# Design review: a minibinder for a succinylglutamate desuccinylase/aspartoacylase domain

The starting design is a 70-residue minibinder modelled against a bacterial succinylglutamate desuccinylase/aspartoacylase domain-containing protein. All structures and binding effects here are computed, and only experiments could confirm them.

Target sequence: MTFVPVANPKAFRQRTREGERDLNRDLREKSAPVDYEDHIGNQLCSLMREHDILLDLHSFRSKGEPFIFLGPQNNDGMLEPFHHAEAEGSFAAVLGPSIVTHGWLEIYAGFLEVRARHGYPRGPVSEGRGTTEYMRAVGGFGVTVECGTHDDPKSIDIAYAAIVNALSPGYGYIACPFRHLPIKG

Starting binder: MKFLLIFDDFEPLDDIAEDIEDADPEDETEVAEEALERLAERSDNESVKKLLELILEILRERGDSRVVPV

Modelled complex:
Amino acid sequence: MTFVPVANPKAFRQRTREGERDLNRDLREKSAPVDYEDHIGNQLCSLMREHDILLDLHSFRSKGEPFIFLGPQNNDGMLEPFHHAEAEGSFAAVLGPSIVTHGWLEIYAGFLEVRARHGYPRGPVSEGRGTTEYMRAVGGFGVTVECGTHDDPKSIDIAYAAIVNALSPGYGYIACPFRHLPIKG
Amino acid sequence: MKFLLIFDDFEPLDDIAEDIEDADPEDETEVAEEALERLAERSDNESVKKLLELILEILRERGDSRVVPV
């Protein structure tokens, strides 16, 4: 297992979502990095290429229940080709949160269309690519768990349960000594 | 299968942000684990402490596990 405790040190120090820009936009290897997130993004891309499964843990600003972002169903389309949807779905099913959402790049494509209708430059849909989108693109799979509201102590408990469940003997190569948490599904 | 675990925009860990950033980027995994141990000991938040202790126990039990201070 590889553990990255802070994906964006600059953003984390500033207590913002962004250091210089959003790390989870246009995430790819860049031969001529320009900003801070280009540099750390190259390191994260290298790590993701070395691994098979990504567990990406976030919290969020608004009120709401914990949820999981999944990738698309298996497809050969242009937007997000993917062939590990069953394995990714089985992984997500043990993490704890029962609310599952998908279609992030479809949502982003819609946002770009709105920008174009208002006369702004339309960027490529790949601008919406974050860590899990990159992970899927390079042959792995992974999910984002939105563990809850930033200041809710339950968000930490959601993250804790997700880690324990992800590393249980049925799903990980780590033999975990911790008690397996209940699985809904 | 090899797992990658990332915290990204996870504000419940904000209390440890300064100590992680001050870690030497050339540090080996053992030095990064020592930094996590100090953070777990210094945290006033019991849920953060419990989470960091879980991660440390996993890293100690798996000989091929590592911490990457990005």

The binder's first strand slots between two target strands, forming backbone hydrogen bonds with T2 and V4 on one side and I53 to L57 on the other. Its second strand pairs with target M1 and F3. Its first helix lies near target P5, F12 and R13, and its third covers the target helix spanning I156 to L167.

Each round makes substitutions in the current lead, the best binder so far, and is compared with it.

## Round 1: F to Y at position 7, S to I at position 47

Binder F7, in the first strand, lies against target F3, P5 and L57, while S47 in the third helix touches target I156. Predicted binding is reduced, and the starting design stays. The variant cannot be placed reliably, so its contacts are unknown. One possibility is that tyrosine's hydroxyl suits these nonpolar surroundings poorly.

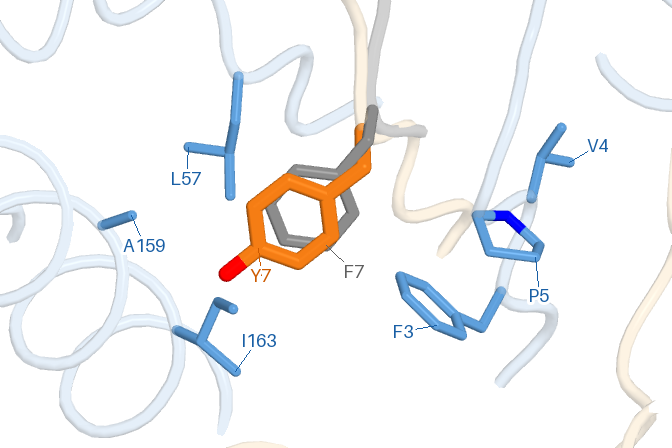
F to Y at position 7 near target F3, P5 and L57, with the old side chain gray, the new one orange and target residues blue. Here and below, any dashes link polar atoms that lie close in one sampled model; some don't hold up in repeat predictions, and the text doesn't count them.

## Round 2: L to M at position 4, A to V at position 17, S to A at position 65

Binder L4 contacts target T2, L47, M48, H51 and L54. In the first helix, A17 touches target F12, and in the second strand, S65 grazes target M1. Predicted binding is essentially unchanged, so none is kept. Methionine retains leucine's partners except T2, valine adds target V6, and alanine remains peripheral. Such conservative swaps seem to preserve the fit.

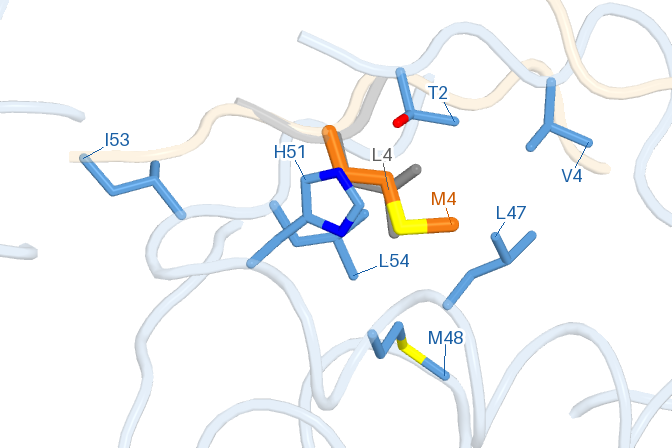
L to M at position 4, beside target L47, M48, H51 and L54.

## Round 3: I to Y at position 6, D to V at position 8, L to F at position 13

Binder I6 touches target V4 and L54. Binder D8 hydrogen-bonds to target N24 but sits close to the like-charged D56, and binder L13 only brushes target P5 and F12. Computed binding goes up, and this becomes the current lead.

Tyrosine keeps V4 and trades L54 for target A7, L44, D56 and T131. Valine gives up the N24 bond but removes the acid beside D56, and phenylalanine settles against target F3 and P5. Fuller packing and less repulsion probably help, though their shares cannot be separated.

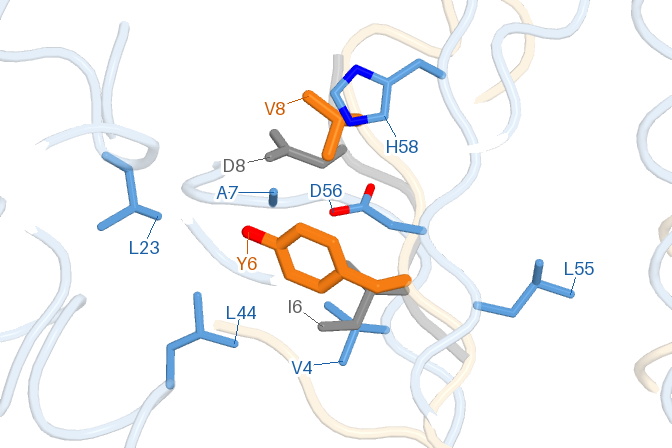
I to Y at position 6 and D to V at position 8, among target V4, A7, L44, D56 and H58.

## Round 4: F to I at position 7, E to D at position 28, V to L at position 70

Binder F7 sits among target F3, P5 and L57, E28 forms a salt bridge with target K10, and the terminal V70 touches target V4 and L44. The set is predicted to be strongly deleterious and is dropped. No dependable complex emerges. Branched isoleucine may fill the flat ring's space badly, although either companion could contribute.

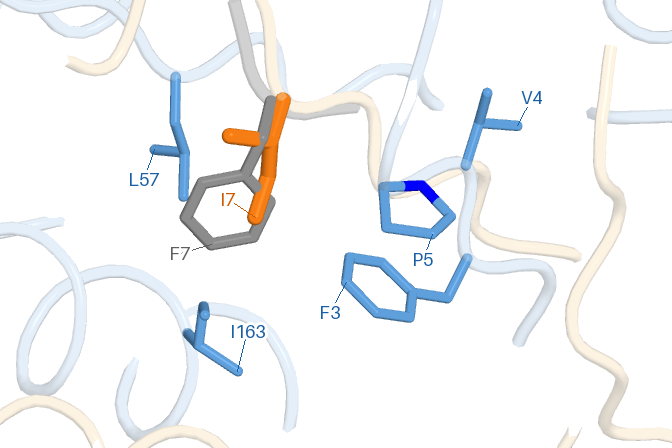
F to I at position 7, near target F3, P5, L57 and I163.

## Round 5: D to G at position 9, D to Y at position 14

Binder D9, in the loop after the first strand, has a backbone hydrogen bond with target S59. Binder D14, in the first helix, has no lasting contact. The variant is predicted to bind more tightly, and both substitutions carry forward.

Tyrosine meets target F12, and glycine keeps the S59 bond. Nearby, binder V8 gains backbone pairing with S59, and binder F10 reaches target L57 and H58. Glycine's flexibility may let the loop settle while tyrosine covers an aromatic surface.

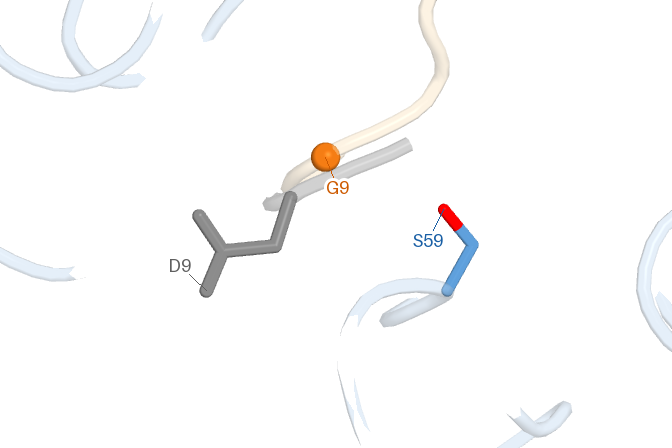
D to G at position 9, next to target S59.

## Round 6: M to Y at position 1, V to W at position 8, F to K at position 10

Binder M1 rests on target D52 and I53, V8 touches target H58, and F10 nestles among target L57, H58, S59, C147, I156 and A159. Computed binding falls sharply, and the current lead stands. The binder's placement is uncertain. Lysine would put a charge in a largely nonpolar pocket, and tryptophan could crowd the strand's end.

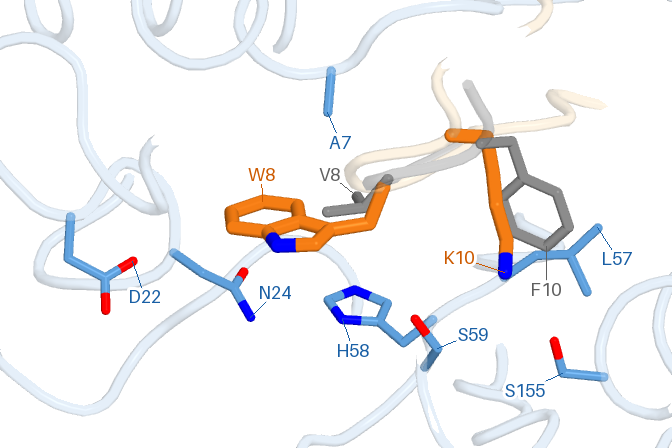
V to W at position 8 and F to K at position 10, near target L57, H58 and S59.

## Round 7: K to R at position 2, G to D at position 9, S to P at position 65

Binder K2 touches target H51 and pairs through its backbone with D52 and I53. Binder G9 bonds to target S59, and S65 skims target M1. Together the substitutions are predicted to be very harmful, and they are discarded.

Arginine adds a salt bridge to target D52 and a hydrogen bond to the E50 backbone, while the other sites keep their contacts. This does not explain the loss. Restoring aspartate may restrict the loop, or proline may disturb the second strand.

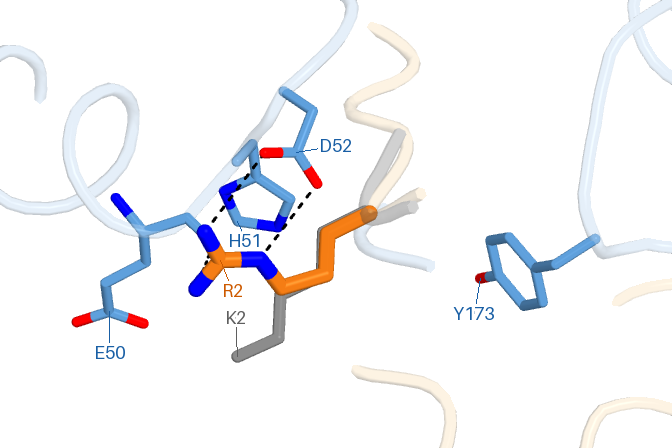
K to R at position 2, beside target E50, H51 and D52.

## Round 8: K to Q at position 2, L to K at position 51, R to V at position 66

Binder K2 lies by target H51 and D52, L51 in the third helix contacts target I156 and Y160, and R66 in the second strand forms a salt bridge with target E50. Predicted binding is greatly reduced, so nothing is retained. No trustworthy arrangement is found. The set removes positive charge near target E50 and D52 and adds it at a hydrophobic contact, and either could hurt.

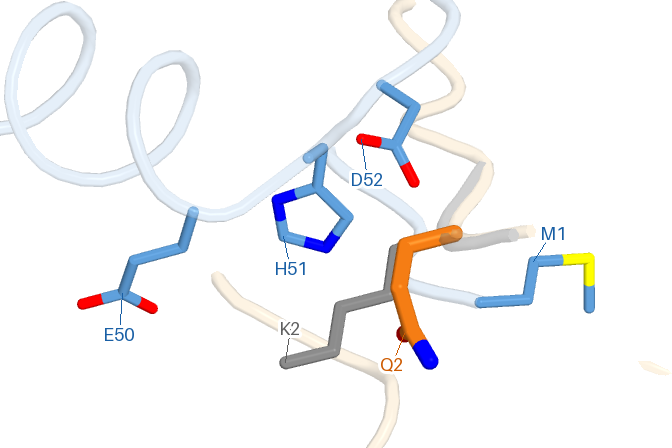
K to Q at position 2, near target E50, H51 and D52.

## Round 9: K to R at position 2, L to Q at position 5, Y to W at position 6

Binder K2 adjoins target H51, L5 sits among target M1, F3, L55, L57 and I163, and Y6 spans target V4, A7, L44, D56 and T131. This variant is predicted to bind much more weakly and is set aside.

Arginine again bridges to D52. Tryptophan adds target M48 and L54 and hydrogen-bonds to D56. Glutamine keeps leucine's neighbors, but burying its polar amide among them is a likely cost, as is possible crowding by tryptophan.

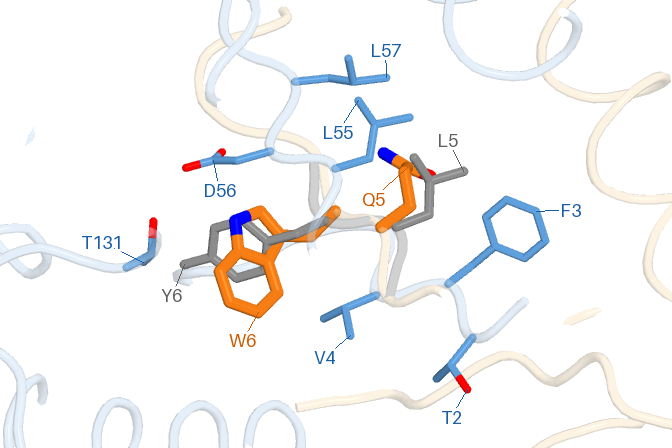
Y to W at position 6 and L to Q at position 5, among target F3, V4, L55, D56 and L57.

## Round 10: F to V at position 3, G to S at position 9

Binder F3, in the first strand, contacts target M1, I53 and F91, and G9 bonds to target S59. Computed binding goes down steeply, leaving the current lead in place. Valine no longer reaches F91, and serine loses the S59 bond. An underfilled pocket and a less flexible loop are both plausible causes.

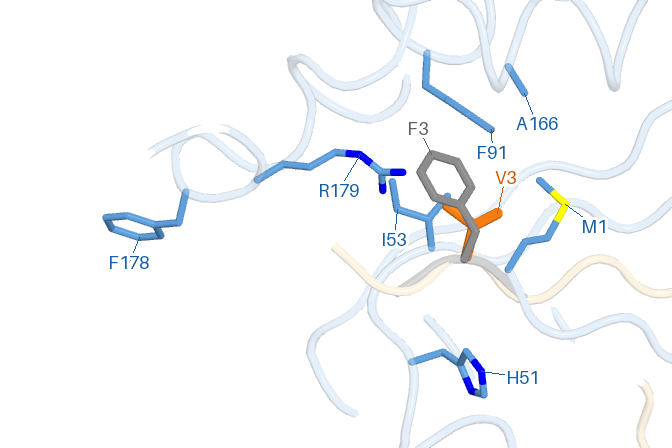
F to V at position 3, near target M1, I53 and F91.

## Round 11: Y to R at position 6, F to Y at position 10, V to I at position 68

Binder Y6 lies between target V4, L44 and D56, F10 occupies the pocket by target L57, C147 and A159, and V68 touches target T2 and L47. The combination is predicted to be deleterious and is not kept.

Arginine gains a salt bridge with D56 and a hydrogen bond to target N24, and isoleucine keeps valine's partners. Tyrosine at position 10 loses L57, C147 and A159 and meets target H150, suggesting that its hydroxyl keeps the ring out of the pocket.

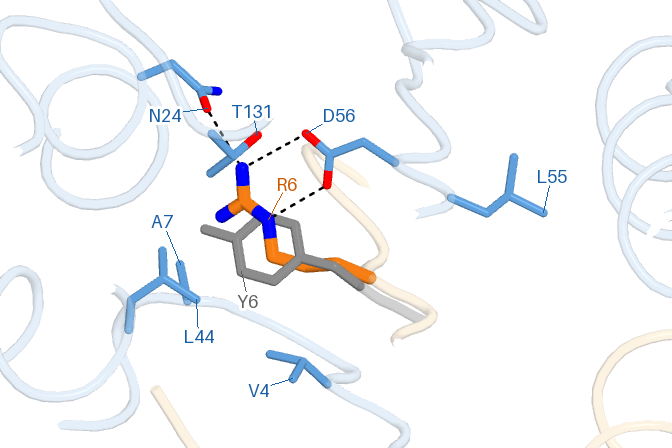
Y to R at position 6, near target N24, L44, D56 and T131.

## Round 12: G to R at position 9, E to Y at position 11, K to F at position 50

Binder G9 bonds to target S59, E11 in the first helix touches target H150, and K50 in the third lies on target Y160. Predicted binding drops heavily, and the set is rejected. The modelled complex is too uncertain to interpret, though the result fits a preference for glycine in this loop.

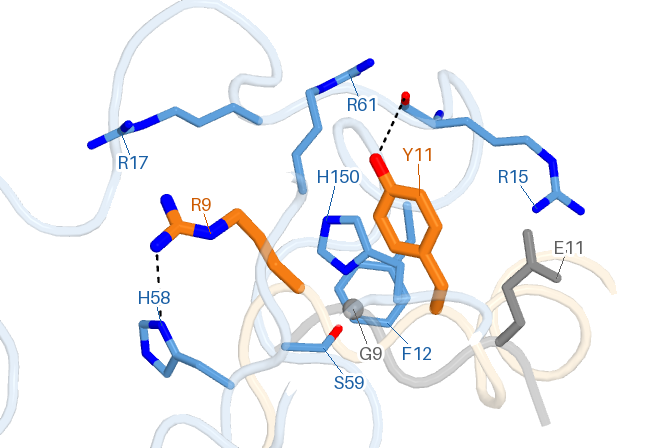
G to R at position 9 and E to Y at position 11, near target H58, S59 and H150.

## Round 13: E to P at position 11, Y to N at position 14, V to Q at position 70

Binder E11 contacts target H150, Y14 covers target F12, and V70 touches target V4 and L44. The variant is predicted to bind more weakly, so the current lead remains. Proline still meets H150, but asparagine leaves F12 and glutamine touches only target I40. Lost hydrophobic contact is a reasonable explanation.

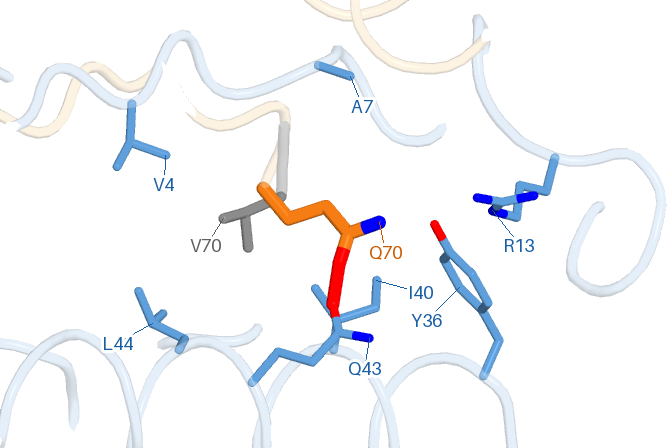
V to Q at position 70, near target V4, I40 and L44.

## Round 14: M to Y at position 1, F to I at position 13, V to G at position 48

Binder M1 touches target D52 and I53, F13 rests on target P5, and V48 in the third helix meets target I156. These substitutions are predicted to be severely harmful and go no further. No binding arrangement is convincing. Glycine could loosen the helix and leave a gap, and tyrosine at position 1 also accompanied the decline in round 6.

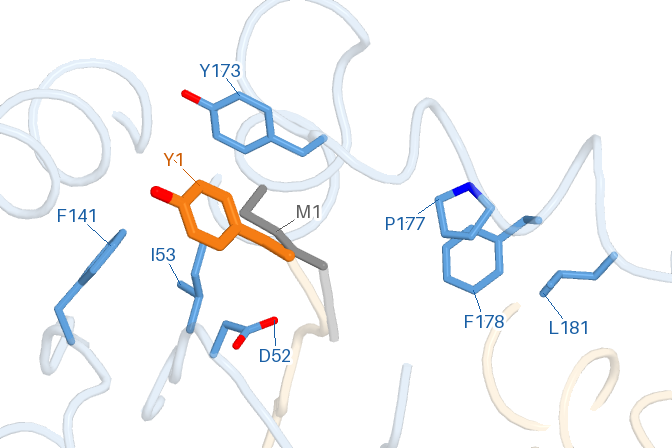
M to Y at position 1, near target D52, I53 and F178.

## Round 15: K to R at position 2, L to M at position 4, E to F at position 21

Binder K2 touches target H51, L4 lies along target L47, M48 and L54, and E21 in the first helix forms a salt bridge with target R13. Predicted binding is improved, making this the current lead.

Arginine bonds to target D52 and the E50 backbone, and methionine keeps most of leucine's contacts. Phenylalanine covers target V6, A7, P9 and F12, while binder E18 takes over the R13 bridge. The new aromatic packing may matter most, but it is not tested alone. Arginine itself now looks an unlikely cause of the losses in rounds 7 and 9.

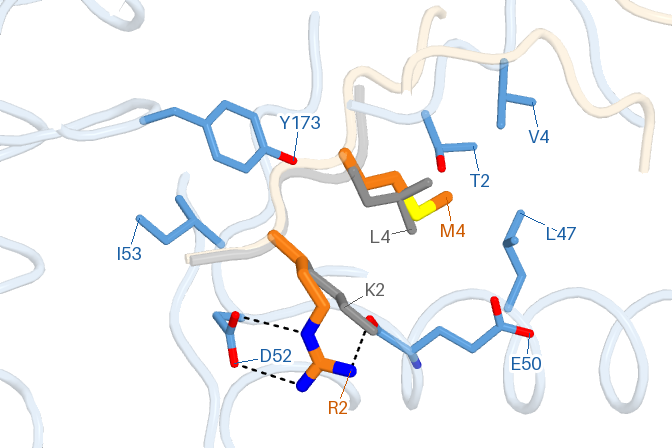
L to M at position 4 and K to R at position 2, near target L47, E50, D52 and I53.

## Round 16: V to E at position 8, E to D at position 11, Y to D at position 14

Binder V8 touches target H58, E11 hydrogen-bonds to target H150, and Y14 covers target V6 and F12. Computed binding goes down by a wide margin, and none is adopted.

Glutamate hydrogen-bonds to H58 but returns an acid to the neighborhood of target D56, where repulsion is possible. The shorter aspartate at position 11 loses H150, and aspartate at position 14 loses V6.

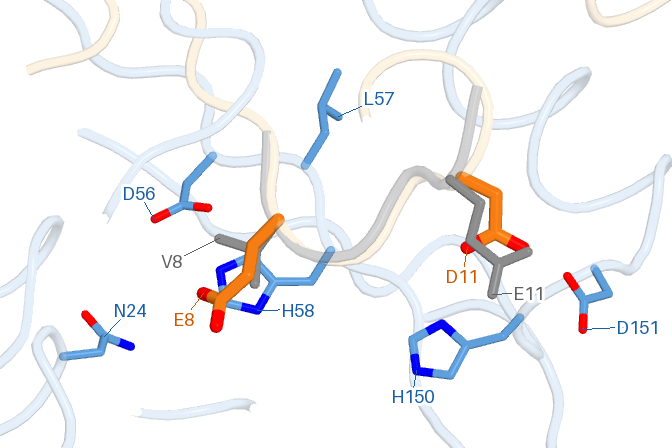
V to E at position 8 and E to D at position 11, near target D56, H58 and H150.

## Round 17: E to I at position 18, R to Y at position 62, V to L at position 70

Binder E18 touches target F12 and bridges to R13, R62 in a loop meets target Y173, and V70 contacts target I40 and L44. The set is predicted to be highly deleterious and is left behind.

Isoleucine keeps F12 but loses the salt bridge, a possible cause. Tyrosine shifts to target P177. Leucine trades I40 for target V4, A7 and Q43, and binder F21 loses A7, hinting at competition for space.

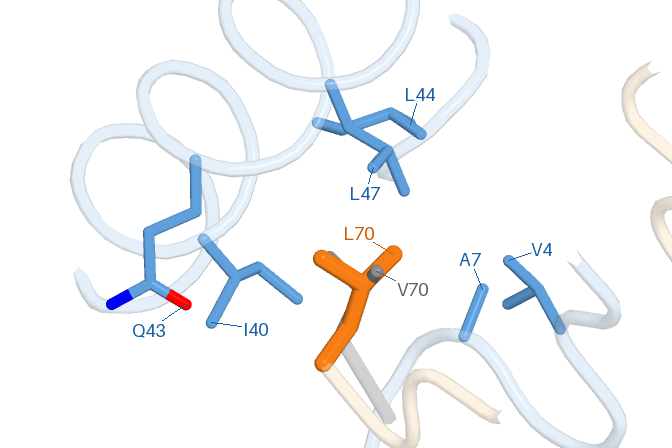
V to L at position 70, among target V4, A7, I40, Q43 and L44.

## Round 18: R to Q at position 2, E to R at position 18, L to E at position 51

Binder R2 bonds to target E50 and D52, E18 bridges to target R13, and L51 touches target I156. The variant is predicted to bind far more weakly, and the current lead is retained.

Both salt bridges disappear, and glutamate leaves I156 for target Y160, A161 and V164. The binder shifts, and its V8 loses backbone pairing with target L57. Poorer charge matching and a charge at a hydrophobic contact probably combine.

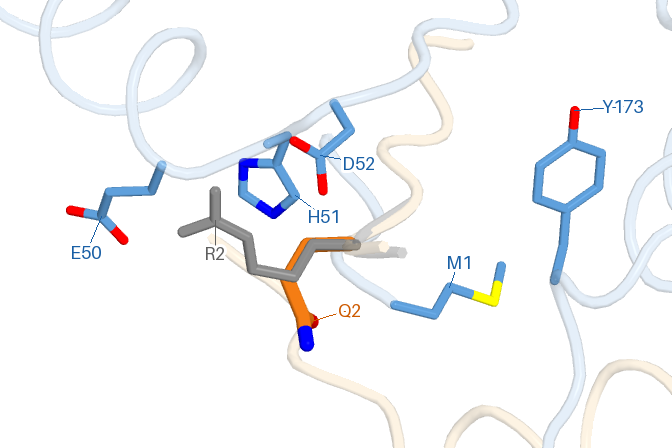
R to Q at position 2, beside target E50, H51 and D52.

## The resulting design

The best design comes from round 15 and carries the substitutions of rounds 3, 5 and 15. Its predicted binding is much stronger than the starting design's, and its interface is modelled with confidence.

Final binder: MRFMLYFVGFEPFYDIAEDIFDADPEDETEVAEEALERLAERSDNESVKKLLELILEILRERGDSRVVPV

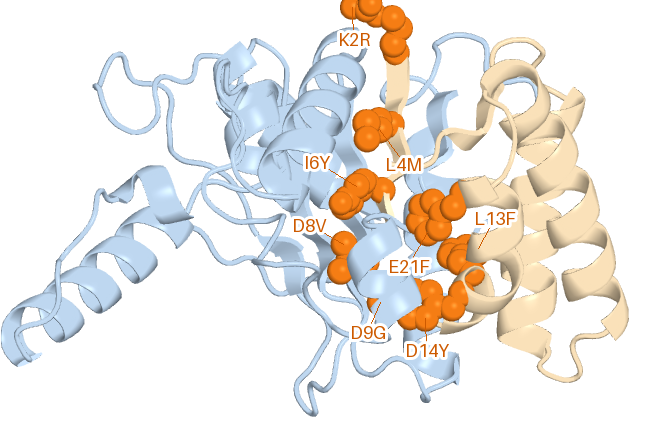
The final complex, with the target pale blue, the binder pale orange and side chains that differ from the start as orange spheres.

## What this target wants

The predictions favor a binder strand paired with target strands on both sides, although grouped substitutions leave each residue's role an inference. Its hydrophobic core is binder F3 against target I53 and F91, L5 and F7 against target F3 and I163, and methionine or leucine at position 4. Binder Y6 reaches toward target L44 and T131, and a small, uncharged V8 and flexible G9 lead F10 into the pocket by target C147 and A159.

On the helices, the predictions favor aromatic binder residues at positions 13, 14 and 21, covering target P5 to F12, and hydrophobic ones at positions 48 and 51, near target I156. Charges fit at the rim, with binder R2 and R66 facing target D52 and E50, and binder E18 facing target R13.

The predictions argue against polar groups at binder positions 5, 7, 10 and 51, a smaller side chain at 3, an acid or a bulky ring at 8, and replacing glycine at 9. Added hydrogen bonds and salt bridges do not reliably raise predicted binding when the hydrophobic fit suffers.